# Reading a minibinder interface through its mutations

The target is a DUF3455 domain-containing protein.

Target sequence: MRKLLGIVAAMMCSCAAFGQDATTPPANEHVVLTVQGRGVQIYSCTKTPTAAAWVFVAPAARLFDKDGLEVGTHGDGPVWHLQDGSSVVGQVIAKAPSPDAGAVPWLLLKVASRSGAGSMDAVDLVRRSATKGGVAPGGACDVGALTSVPYEATYTFYSSK

Starting minibinder: NPAREEFIRLLREYIEKFKKGELSKEEVRELMEEFLIQVGLDENPSLKDVFLDSIEEFLDEFKEGKISKEEIVKLMDELVVFMQKPAGNPPQ

All structures here are predicted, and every change in binding comes from a model's assessment of them, with nothing measured.

## Helix 3 and the C-terminal tail

The first variant carries the binder mutations Ser46Asn and Pro91Tyr. Ser46, in helix 3, lies against target Trp54 and hydrogen-bonds to its backbone. Pro91, in the tail, nestles among target Gln41, Tyr43, Phe56 and Val104, with a backbone hydrogen bond to Arg128. Computed binding goes down sharply, and the binder cannot be placed reliably. Either larger side chain may crowd its site, but their effects cannot be separated. The starting design remains the baseline.

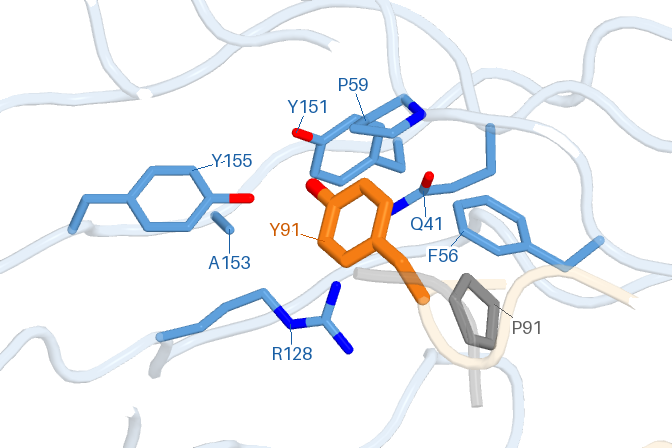
Pro91Tyr on the baseline pose, with the old side chain gray, the new one orange and target residues, including Gln41, Phe56 and Arg128, blue. In every panel, a dashed line is a polar contact in that particular model; the discussion ignores those that don't recur across predictions.

The next variant combines Glu43Asn, Ser46Met, Ser54Thr and Leu75Ala. Glu43 forms a salt bridge with target Lys95, Ser46 and Ser54 hydrogen-bond to target Trp54 and Thr50 respectively, and Leu75 grazes target Pro49 and Thr50. Computed binding goes far down, leaving no dependable pose. Lost polar contacts are a plausible cause, though no single mutation can be blamed.

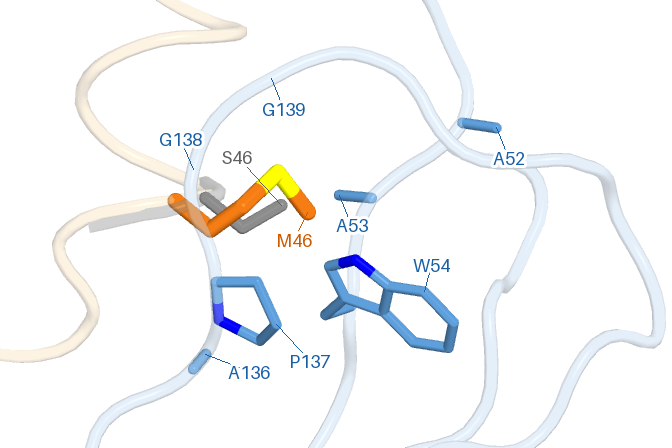
Ser46Met on the baseline pose, near target Trp54 and Pro137.

Glu61Lys reverses a charge on helix 3, at a residue with no lasting target contact. The result is a steep drop in computed binding and an uncertain pose. The contacts do not explain this, although longer-range electrostatics might contribute.

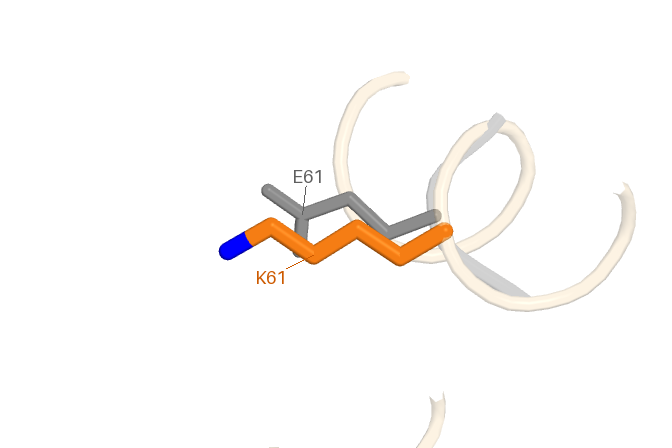
Glu61Lys on the baseline pose, with no target residue close enough to draw.

## Helix 4 and the tail

Lys20Asn, Lys63Glu, Leu79Met and Gln92Ile come together. Neither lysine contacts the target steadily. Leu79, in helix 4, rests on target Thr50, while the terminal Gln92 lies against target Pro78 and Val92 and makes a backbone hydrogen bond to His74. Computed binding goes up, and this variant becomes the baseline.

Met79 now meets target Thr48. Ile92 keeps the glutamine's contacts and adds a backbone hydrogen bond to target Arg128. Elsewhere, binder Pro45 reaches target Ala136, and binder Ser46 gains hydrogen bonds to the backbone of target Pro137 and Gly139. Isoleucine plausibly suits its nonpolar neighbors better than glutamine does, but the credit belongs to the whole set.

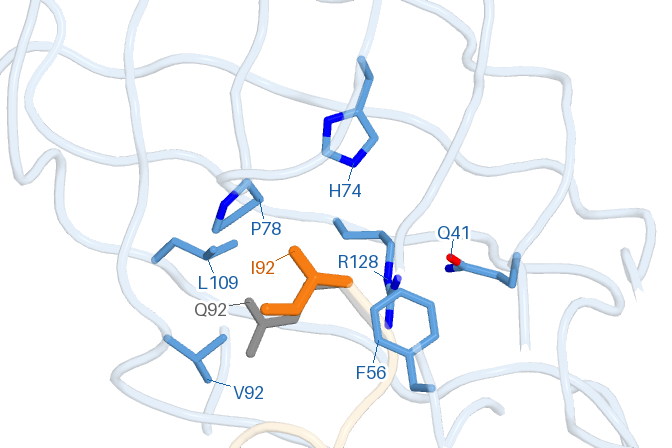
Gln92Ile among target His74, Pro78, Val92 and Arg128.

Glu78Arg changes a helix 4 residue that leans on target Pro49. Computed binding falls a long way, and no clear pose emerges. Either the added bulk or the reversed charge could be responsible.

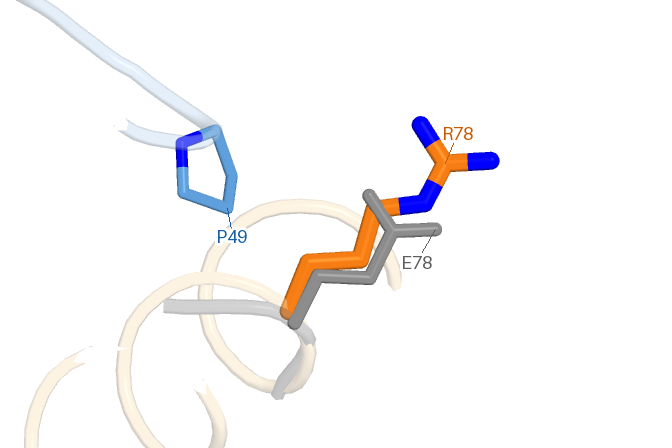
Glu78Arg on the baseline pose, beside target Pro49.

Pro91Met alters only the proline seated among target Gln41, Tyr43, Phe56 and Val104. Computed binding goes down. The methionine merely brushes target Pro78, Val92 and Leu109, and the backbone bond to Arg128 is gone. Proline's compact ring probably both fits this site and holds the tail in shape.

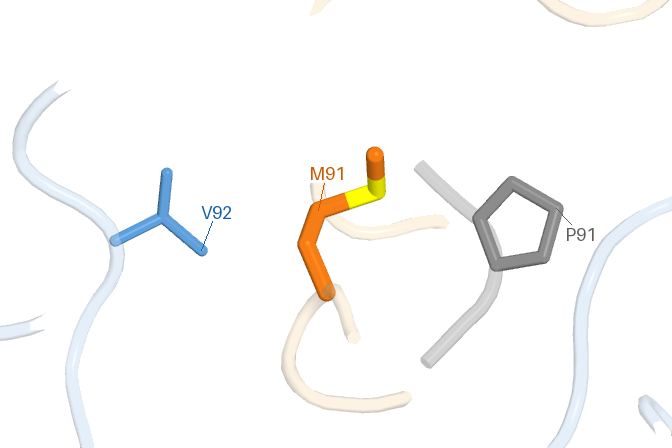
Pro91Met near target Val92, with the old binder laid onto the new pose.

Ile92Trp replaces the residue that touches target Pro78 and Val92 and bonds through its backbone to His74 and Arg128. This lowers computed binding. Tryptophan finds no stable partner, which suggests that its broad ring cannot fit where glutamine and isoleucine do.

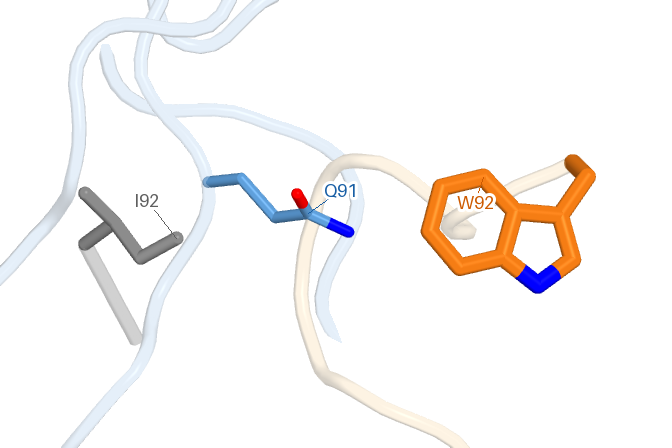
Ile92Trp near target Gln91, with the old binder laid onto the new pose.

Phe82Leu is paired with Pro90Ala. Phe82, in helix 4, covers target Thr48, Pro49 and Val55, whereas Pro90 only skims target Phe56, Pro105 and Leu107. Computed binding drops heavily, with no trustworthy placement. Leucine may cover the patch less fully, and alanine may loosen the tail.

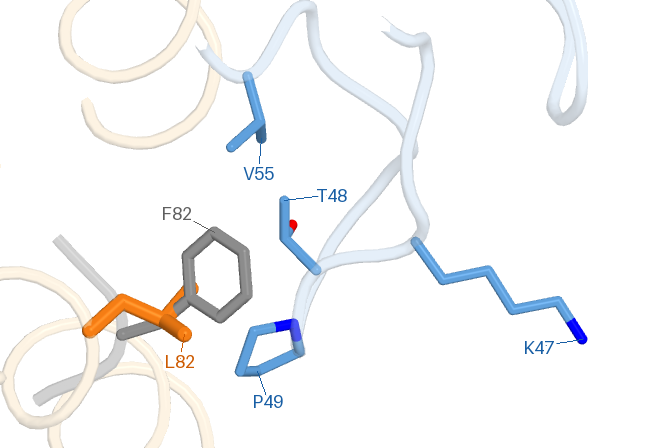
Phe82Leu on the baseline pose, facing target Thr48, Pro49 and Val55.

Glu78Gln returns to the glutamate beside target Pro49, keeping its size while removing its charge. Again computed binding goes far down and the pose is unresolved. Since glutamine and arginine both fare badly, loss of the negative charge is a likelier cause than bulk. The proline contact alone does not explain that preference.

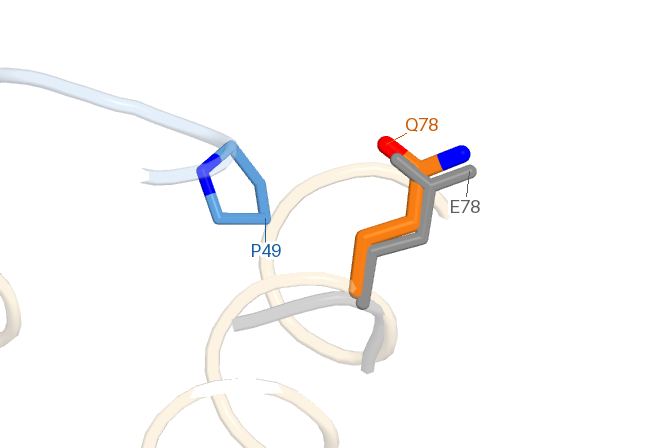
Glu78Gln on the baseline pose, next to target Pro49.

Phe58Trp and Phe82Asn alter the helix 3 ring lying on target Thr50 and the helix 4 ring over target Thr48, Pro49 and Val55. A large fall in computed binding follows, without a reliable pose. Tryptophan may be too bulky, and asparagine, like leucine earlier, lacks a broad aromatic face, but neither mutation is tested alone.

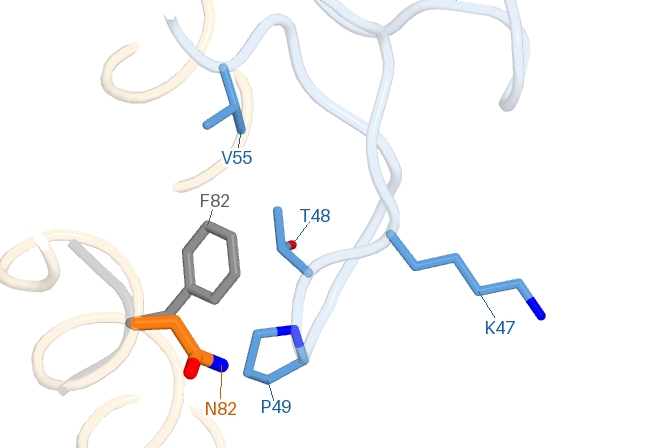
Phe82Asn on the baseline pose, near target Thr48, Pro49 and Val55.

## Helices 1 and 2, and the start of helix 3

Phe7Leu in helix 1 and Ile37His in helix 2 change residues with no persistent target contact. Computed binding goes up, and both mutations join the baseline. The new residues also stay clear of the target, while binder Ser46 loses its backbone bond to target Pro137 and binder Val50 loses a contact with target Ala140. The contacts do not account for the gain.

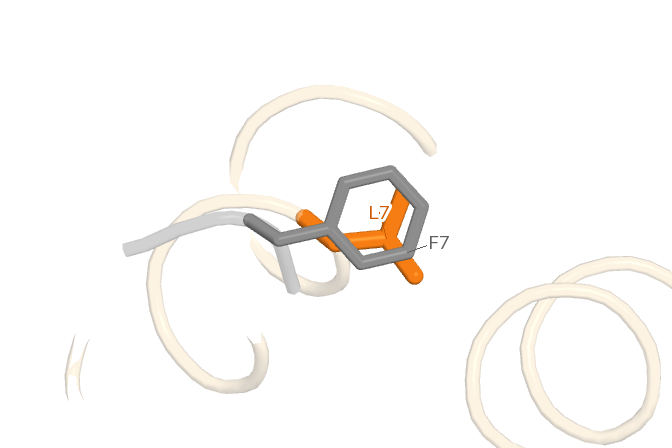
Phe7Leu, with no target residue near enough to be shown.

Leu47Gly removes the side chain that sits against target Ala53. Computed binding goes down steeply, and the binder's position becomes uncertain. Glycine offers no side chain to bury and tends to destabilize helices, so both effects may contribute.

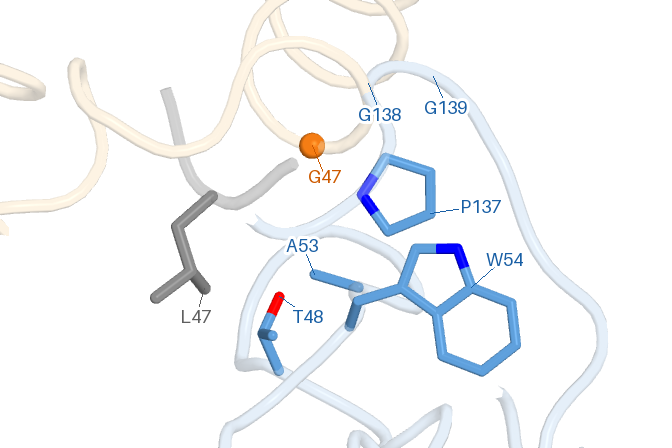
Leu47Gly on the baseline pose, near target Ala53 and Trp54.

Pro45Lys changes the start of helix 3, where proline touches target Val135 and Ala136. Here computed binding goes far down. Lysine keeps only the Val135 contact, and binder Asp49 loses a hydrogen bond to the backbone of target Gly139. A flexible, charged side chain probably seats the helix less well against this nonpolar loop.

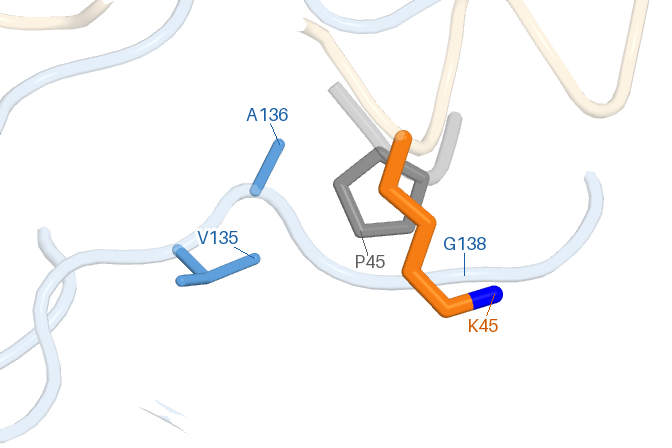
Pro45Lys beside target Val135, Ala136 and Gly138.

## Helix 3 and the end of helix 4

Ser46Asp comes with Ala87Leu. In this baseline, Ser46 hydrogen-bonds to the backbone of target Trp54 and Gly139, and Ala87 lightly touches target Val55 and Phe56. Computed binding falls sharply, and no convincing pose remains. Aspartate cannot donate a hydrogen bond as serine's hydroxyl can, which may matter, though leucine's bulk could also interfere.

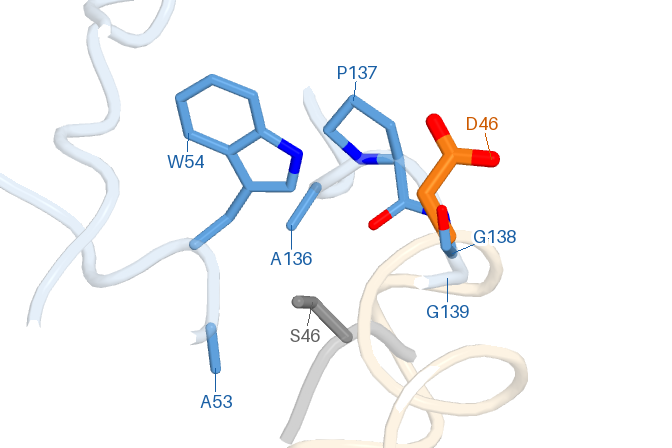
Ser46Asp on the baseline pose, near target Trp54 and Gly139.

Another variant combines Val50Thr, Met79His, Ala87Gln and Pro90Phe. Val50 contacts target Ala51 and Ala53, Met79 meets target Thr48, Ala87 grazes target Val55 and Phe56, and Pro90 now rests on target Pro105. Together the mutations send computed binding far down.

Thr50 of the binder touches target Ala51 and Ala140, His79 hydrogen-bonds to the target's own Thr50, and Gln87 remains marginal. Phe90 lies against target Val92, Lys95 and Leu107, while binder Ile92 loses its bond to target His74. The new contacts apparently fail to make up for a disturbed tail and more polar helix faces.

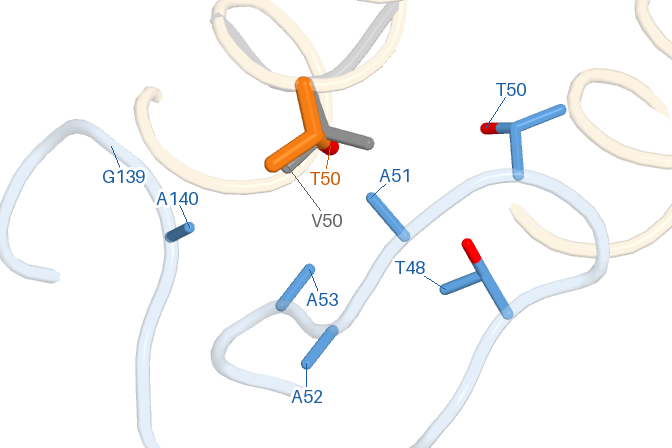
Val50Thr near target Ala51, Ala53 and Ala140.

Leu47Asp, Val50Tyr, Ser54Thr and Ala87Tyr are tested together. Leu47 and Val50 share target Ala53, Val50 also touches target Ala51, Ser54 bonds to target Thr50, and Ala87 skims target Val55 and Phe56. Computed binding goes down by a wide margin, with the pose left undefined. A charge and a large ring probably suit the target's alanine patch poorly, though individual effects are unknown.

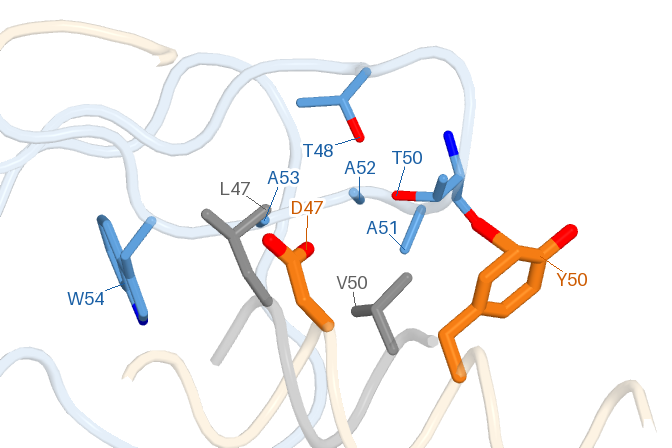
Val50Tyr and Leu47Asp near target Ala51, Ala53 and Trp54.

Pro86Gln replaces a helix 4 proline that has no regular contact with the target. Computed binding goes up, making this the new baseline. Gln86 only brushes target Val55, but binder Ala87 gains a backbone hydrogen bond to target Lys95, Met79 adds contact with target Thr50, and Ser46 recovers its bond to target Pro137. Binder Glu43 no longer presses against target Lys95, though their salt bridge persists. The benefit is probably indirect, with removal of the proline letting the helix end settle differently.

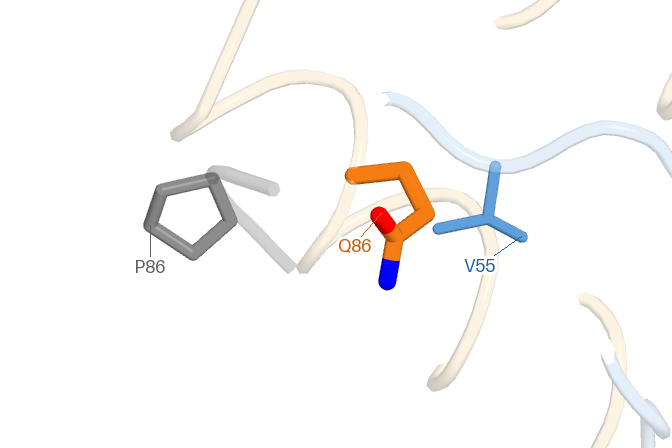
Pro86Gln near target Val55, with the old binder laid onto the new pose.

Ser46Ile changes just the serine that bonds to the backbone of target Trp54 and Pro137. Computed binding drops steeply. Isoleucine touches target Ala136 instead, binder Asn44 loses its bond to target Trp54, and binder Pro45 leaves target Val135 and Ala136, although Met79 gains target Pro49. The site seems to need a small hydroxyl side chain, consistent with the variants carrying asparagine, methionine or aspartate here.

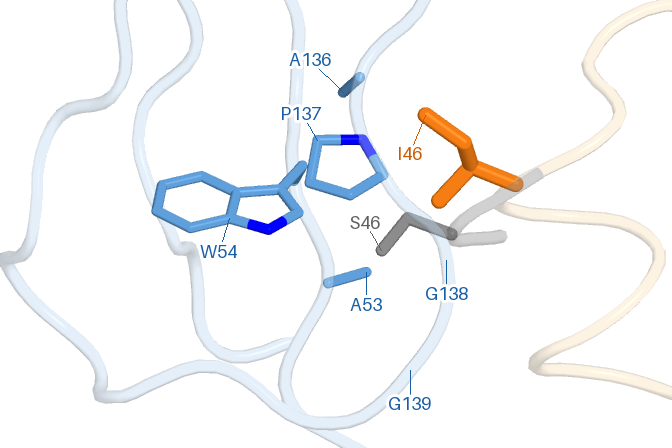
Ser46Ile among target Trp54, Ala136 and Pro137.

## The whole interface

The best design carries Phe7Leu, Lys20Asn, Ile37His, Lys63Glu, Leu79Met, Pro86Gln and Gln92Ile, and its computed binding is far above that of the start.

Final sequence: NPAREELIRLLREYIEKFKNGELSKEEVRELMEEFLHQVGLDENPSLKDVFLDSIEEFLDEFEEGKISKEEIVKLMDEMVVFMQKQAGNPPI

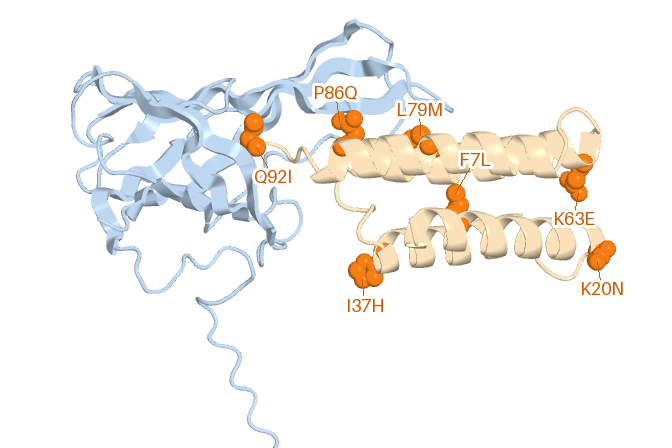
The final complex, with the target pale blue, the binder pale orange and side chains that differ from the start as orange spheres.

The predictions favor a binder that holds the target's Thr48 to Val55 segment with helices 3 and 4 and anchors its tail near target Phe56. Single mutations support proline at binder position 45, serine at 46 for bonding to the target backbone, a nonpolar side chain such as leucine at 47, and negatively charged glutamate at 78. They also favor glutamine over proline at 86, proline at 91, and isoleucine over tryptophan at 92.

Evidence from combined mutations is less certain. It points to keeping Glu43 for target Lys95, Val50 for the target's alanine patch, Ser54 and Phe58 for target Thr50, Met79 and Phe82 around target Thr48, a small residue at 87 and proline at 90. The predictions disfavor added bulk at 46 or in the tail, polar replacements on the nonpolar helix faces, and loss of the negative charge at 78 or its reversal at 61, even though Glu61 makes no steady contact with the target.